# Side-chain changes in a nanobody against a POTRA domain-containing protein

The starting design is a nanobody (VHH) with its CDR3 lying along a strand of the target, a POTRA domain-containing protein from a Verrucomicrobiota bacterium. All structures and binding outcomes here are computed, not measured.

Target sequence, possibly one domain of the protein: MKALGFLGLFFIMNGSPLFAGPLQFAGGDGSSIESAVIIRGAKNEGEGISAEHQYLSSHFGSWFLKRQALINKKGRFYDQMQITDKTGSDRLVYFDITEFFAK

Starting nanobody: EVQLQASGGGLVQAGGSLRLSCAASGSIFGIYYAAWYRQSPGKERELVAKSFDGRTSYADSVKGRFTISNDAAKNTVDLQMNSLKPEDTAVYYCNALIRTDPSDIIVAERVWGQGTQVTVSS

A model of the two together, with the target as the first chain:
């Protein structure tokens, strides 16, 4: 990517017409709804779900999903991910999925 | 405990048809959202078709050939696949948001079915 001094054109040349940037993780550490990891830049639920999995793998290593619940709070949608990590510990991780839910 | 069971995959010649079915079982209060995804080796899982709030949408590659439908009485979500092409070869997964809990906080649980292989020979 030749991004030096040509941000607008180079973003367009990288083929992301609606979003200026790549997949992003914002917000908190996912320990609560208030600290949910915000997933930005996903074009649809497939990309968004892959991003949730990428985040979990990078932060917890090996994991497996016990339960995934949808929460609607004041018009925002959250995935509550109940996982077991490589040490056998269970935890809840919250993602704000409002940008990609049902797309 | 709620489960989704996918069925209907198999081997078919190009131009043929298959109907995939995804049945929800367990204590359920309804299906809010249903979708079919597919994944070919070496590729990311892609959304093929979805149904939400009476609306349906499809990946461009399957529009006009695939139809998603719900049967609330049977708690099933079907994918009718017509005019199949070798490019449609993949493992197909169903996904649904299923209301299992009357809690105001938890709207639904997201549930995945096991994959079912669809192979389209030329």

Numbering is sequential along each chain, not by an antibody scheme. In CDR3, binder A108 and R110 make backbone hydrogen bonds with target L70 and Q68, E109 forms a salt bridge with target R67, and L97 rests against target L70 and F101.

In CDR1, binder Y33 hydrogen-bonds to the target's helical E45 and touches A102. In CDR2, K50 hydrogen-bonds to the backbone of target A102 and K103, while F52 lies against target F101 and A102.

Each mutant is built on and compared with the working design, the best one so far. Changes always refer to binder residues.

## The tyrosine beside target E45

Swapping in Y33->D is predicted to leave the nanobody a weaker binder. The tyrosine reaches target E45 and A102, whereas the aspartate mutant has no reliable pose. A short, negative side chain probably cannot fill that space and may repel the glutamate.

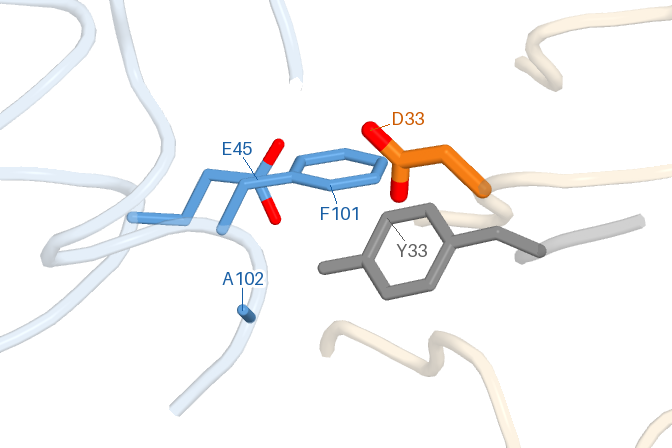
Y33->D near target E45, F101 and A102, with the old side chain gray, the new one orange and target residues blue. Each close-up shows one of several predicted models, with close polar atoms joined by dashes; some don't hold up in repeat predictions, and the text doesn't count them.

The binder with Y33->F and R110->F should bind less avidly than the working design. Its placement on the target is uncertain. Phenylalanine lacks the hydroxyl that tyrosine offers target E45, and at 110 it replaces a long, charged side chain lying against target Q68. Either change could be responsible, so the starting design stays.

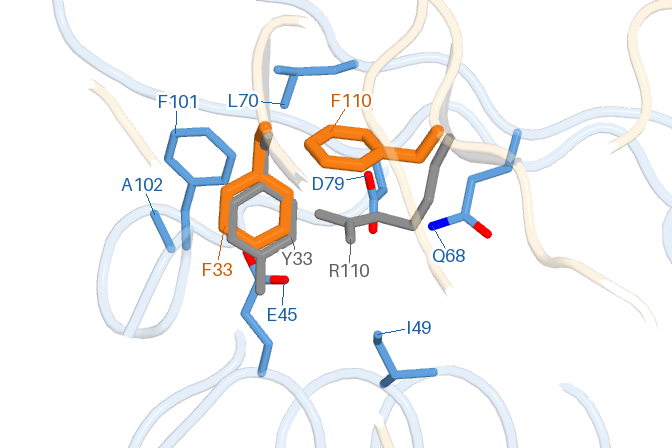
Y33->F and R110->F laid onto the earlier pose, with target residues including E45, Q68, L70 and F101.

## CDR3 along the target strand

After E109->T, the binder is expected to hold on more loosely than the working design. Glutamate pairs with target R67, while the threonine mutant finds no convincing pose. Threonine cannot make that salt bridge, but one substitution does not establish that the charge is required.

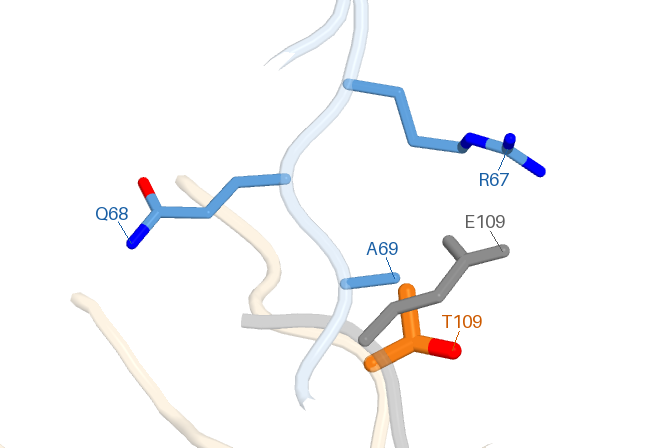
E109->T beside target R67, Q68 and A69.

The prediction for V107->N is that binding goes down. Valine only grazes target L70 and I71, and with asparagine the docking becomes uncertain. Such light contacts explain little, though valine's preference for an extended backbone may help this stretch pair with the target.

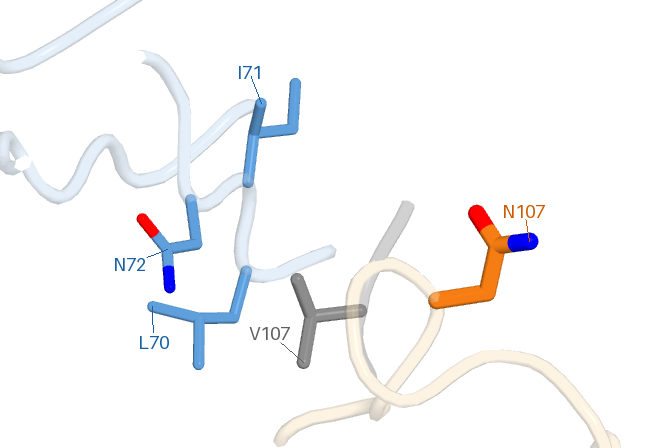
V107->N near target L70, I71 and N72.

Swapping in A108->L gives a weaker binder in the model, with no dependable pose. Alanine hydrogen-bonds to target L70 through its backbone, which leucine could in principle do too. The larger side chain may crowd the pairing, so alanine stays.

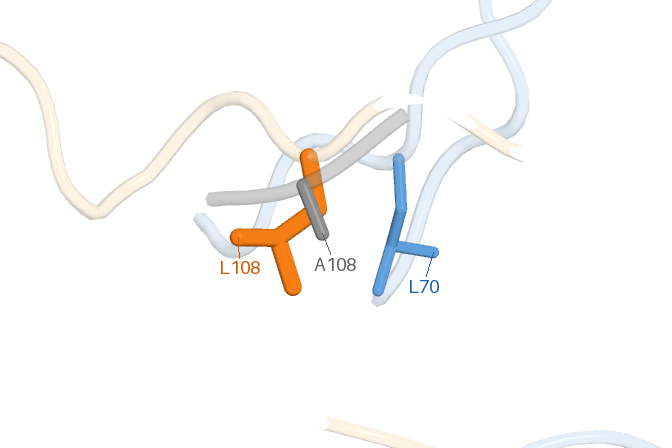
A108->L next to target L70.

The binder with E109->P is predicted to bind far more avidly than the working design. The salt bridge to target R67 disappears and proline just brushes Q68 and A69, while binder I105 gains contact with target K73. Evidently the salt bridge is dispensable.

Proline restricts backbone rotation and may hold the neighboring A108 and R110 in a shape suited to pairing. That would also account for threonine, which gives up the charge without supplying the same constraint. E109->P is carried forward.

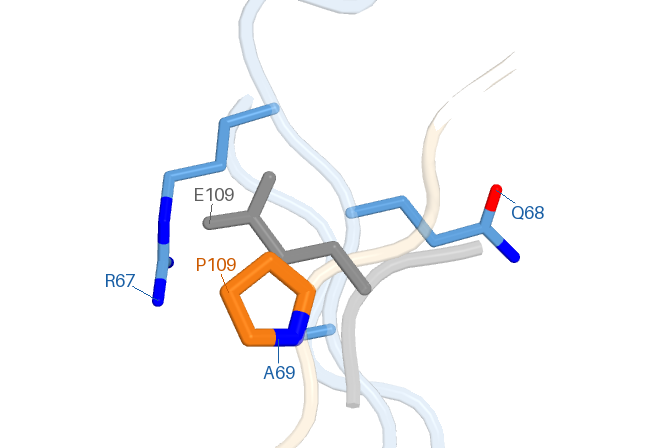
E109->P beside target R67, Q68 and A69.

## The CDR3 turn and CDR2 position 57

After T100->L, the modelled binder holds on more tightly than the working design. Neither side chain has a lasting contact with the target, but binder R110 gains another hydrogen bond to target Q68. The effect is presumably indirect, perhaps through loop shape. The leucine is kept.

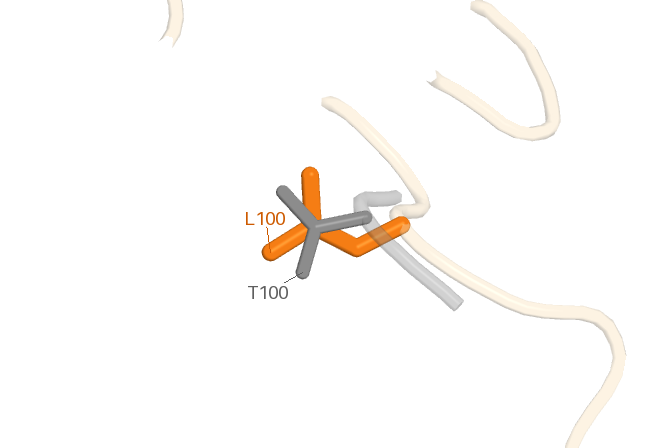
T100->L, with no target residue close enough to draw.

For S103->G, computed binding is up. This position stays clear of the target before and after, so contacts do not explain the gain. Glycine allows backbone angles that serine disfavors, which might ease the turn. It joins the working design.

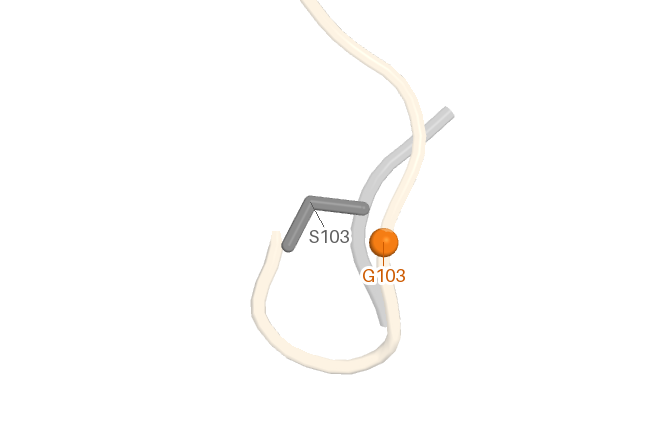
S103->G, with no target residue in drawing range.

Swapping in S57->K and P102->D together should make a stronger binder. Serine 57 has no steady target contact, whereas the longer lysine just reaches target A102 and K103. Binder position 102 remains off the interface as either proline or aspartate. The gain cannot be assigned to one change, and both are carried forward.

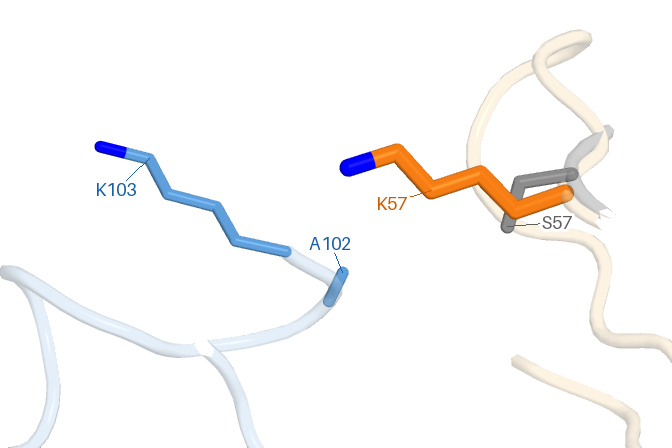
S57->K near target A102 and K103.

## Around the target's F101 to K103 loop

The binder with F52->V is expected to bind far less avidly than the working design. By this stage the phenylalanine contacts target F77, F101 and A102, and valine retains only A102. The pose shifts, binder Y32 loses a hydrogen bond it has acquired to target N72, and Y33 loses both its bond to E45 and its contact with F101. The ring seems to fill an aromatic patch and position its neighbors, so it stays.

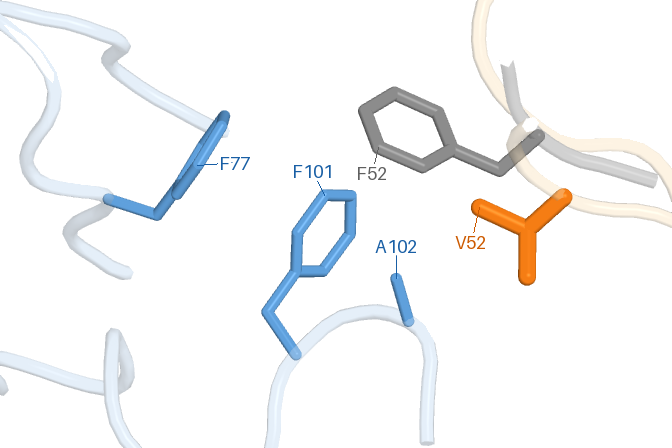
F52->V facing target F77, F101 and A102.

After K57->Q, the predicted grip is about as tight as the working design's. Glutamine replaces a glancing contact with target A102 and K103 with a hydrogen bond to the A102 backbone. At this edge of the interface, the new bond may simply replace one to water. Lysine stays.

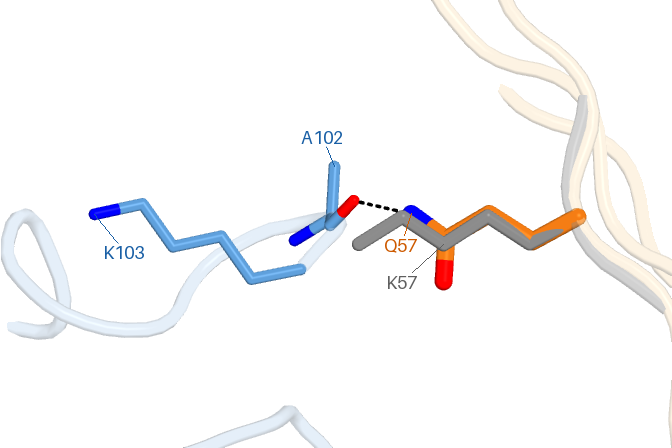
K57->Q near target A102 and K103, with the old binder laid onto the new pose.

With Y33->I and F52->M, modelled binding is sharply down. The two rings jointly contact target E45, F77, F101 and A102, and the mutant cannot be placed with confidence. Both replacements are hydrophobic, but neither has a flat face, and isoleucine cannot hydrogen-bond to E45 through its side chain. Their separate effects are unknown, and neither is kept.

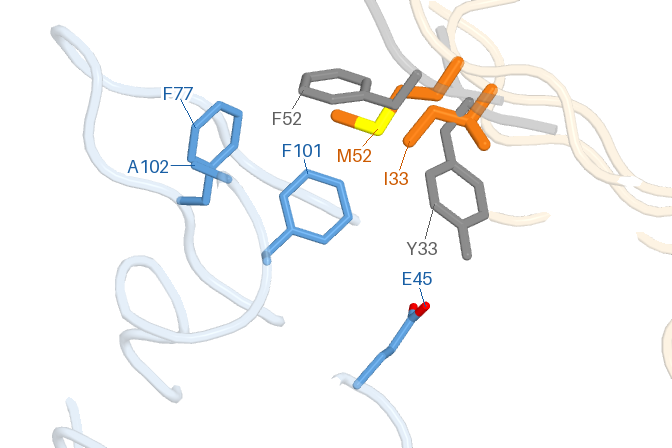
Y33->I and F52->M among target E45, F77, F101 and A102.

## The margins of the site

Swapping in I106->R is predicted to leave a much weaker binder. Isoleucine sits against target N72 and pairs with its backbone, while the arginine mutant has no trustworthy pose. A branched, strand-favoring residue plausibly supports that pairing better than a long, flexible, charged one.

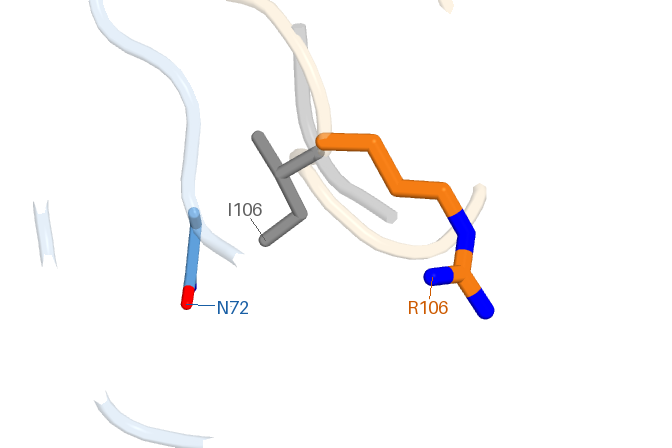
I106->R beside target N72.

The binder with K50->R should bind about as avidly as the working design. Lysine now forms a salt bridge with target E45 and a hydrogen bond to the K103 backbone. Arginine instead lies against target A102 and bonds to its backbone, while binder K57 picks up the K103 backbone. The exchanges appear to balance, and lysine is retained.

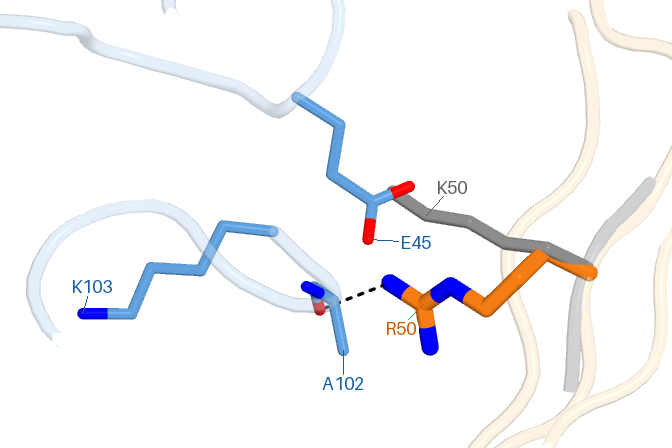
K50->R near target E45, A102 and K103.

After K57->N, the binder is expected to hold on about as tightly as the working design. Asparagine skims target A102 alone, where lysine also reaches K103. As with glutamine, removing the positive charge seems to cost little. The working design is unchanged.

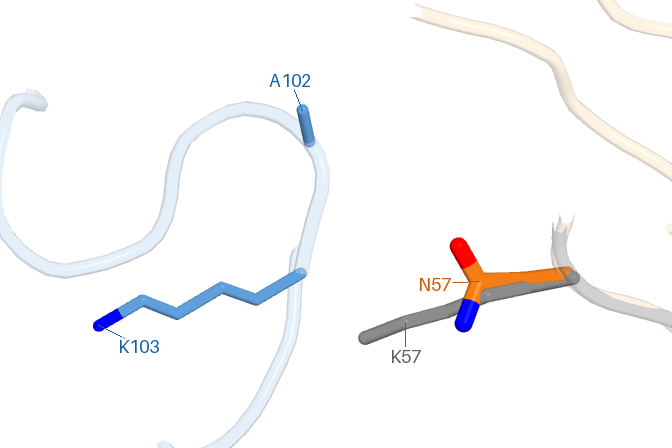
K57->N near target A102 and K103.

For I105->V, predicted binding is flat. Both side chains rest against target K73, suggesting that isoleucine's extra carbon adds little there. Isoleucine stays.

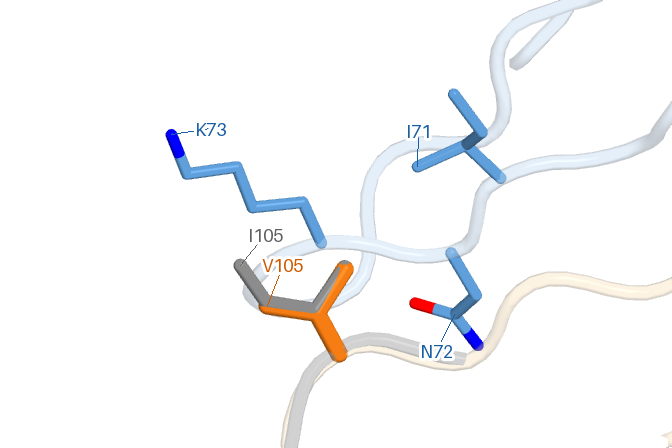
I105->V alongside target I71, N72 and K73.

## The base of CDR3

Swapping in L97->Y and L100->P yields a far weaker binder in the model. Leucine 97 contacts target L70 and F101. Tyrosine keeps L70, adds A69 and hydrogen-bonds to Q68, but gives up F101. Binder V107 settles against target I71, while Y33 loses its packing with E45 and A102.

Position 100 stays off the target, although proline could reshape the loop. The larger ring at 97 may disturb the hydrophobic cluster, but the two effects cannot be separated. Both changes are dropped.

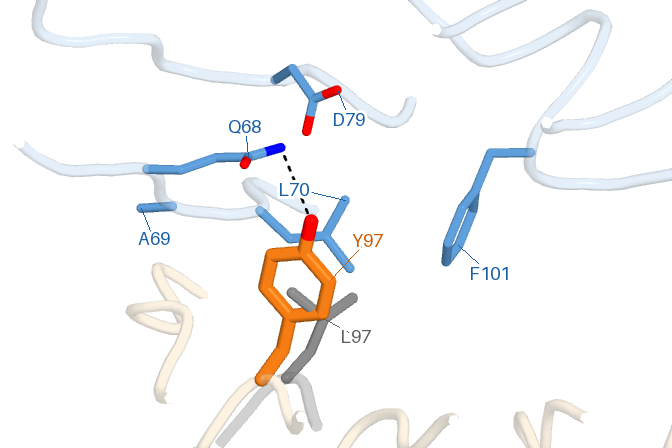
L97->Y among target Q68, A69, L70, D79 and F101.

The binder with L97->Q is predicted to bind much less avidly than the working design. Leucine's fit against target L70 and F101 gives way to an uncertain pose. Burying a polar amide between those hydrophobic side chains is probably costly, so leucine stays.

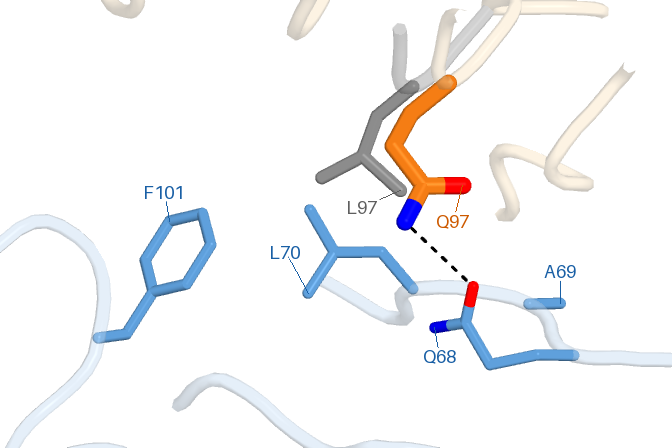
L97->Q near target Q68, A69, L70 and F101.

## What this target wants from a binder

The best design carries S57->K, T100->L, P102->D, S103->G and E109->P. Its modelled interface is confident, and it is predicted to bind far better than the start.

Final nanobody: EVQLQASGGGLVQAGGSLRLSCAASGSIFGIYYAAWYRQSPGKERELVAKSFDGRTKYADSVKGRFTISNDAAKNTVDLQMNSLKPEDTAVYYCNALIRLDDGDIIVAPRVWGQGTQVTVSS

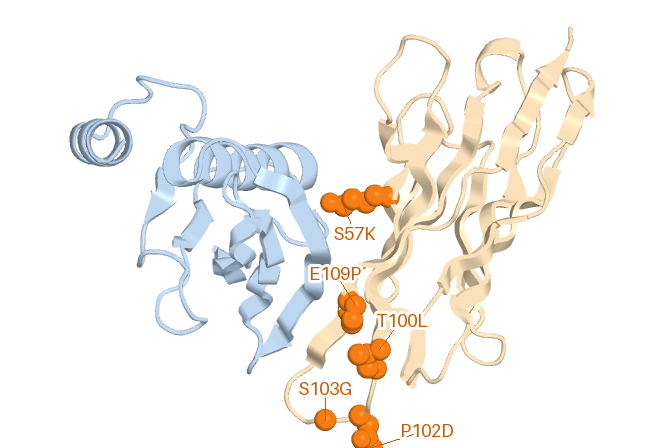
The final complex, with the target pale blue, the binder pale orange and side chains that differ from the start as orange spheres.

The predictions favor a CDR3 that pairs backbone to backbone with the target strand, with binder I106, A108 and R110 opposite target N72, L70 and Q68. They prefer branched hydrophobic residues at 106 and 107, a small one at 108, and proline at 109 even at the cost of a salt bridge. Away from the target, they favor leucine at 100 and glycine at 103.

Beside the strand, they favor leucine at binder 97 against target L70 and F101, and phenylalanine at 52 against F77, F101 and A102. Binder Y33 and Y32 combine ring packing with hydrogen bonds to target E45 and N72, respectively, though Y32 is untested. The margins are more tolerant, accepting K or R at binder 50, K, Q or N at 57, and I or V at 105.

The predictions argue against shrinking F52, putting an acid at 33, placing polar side chains at 97 or 107, enlarging A108, or introducing arginine at 106.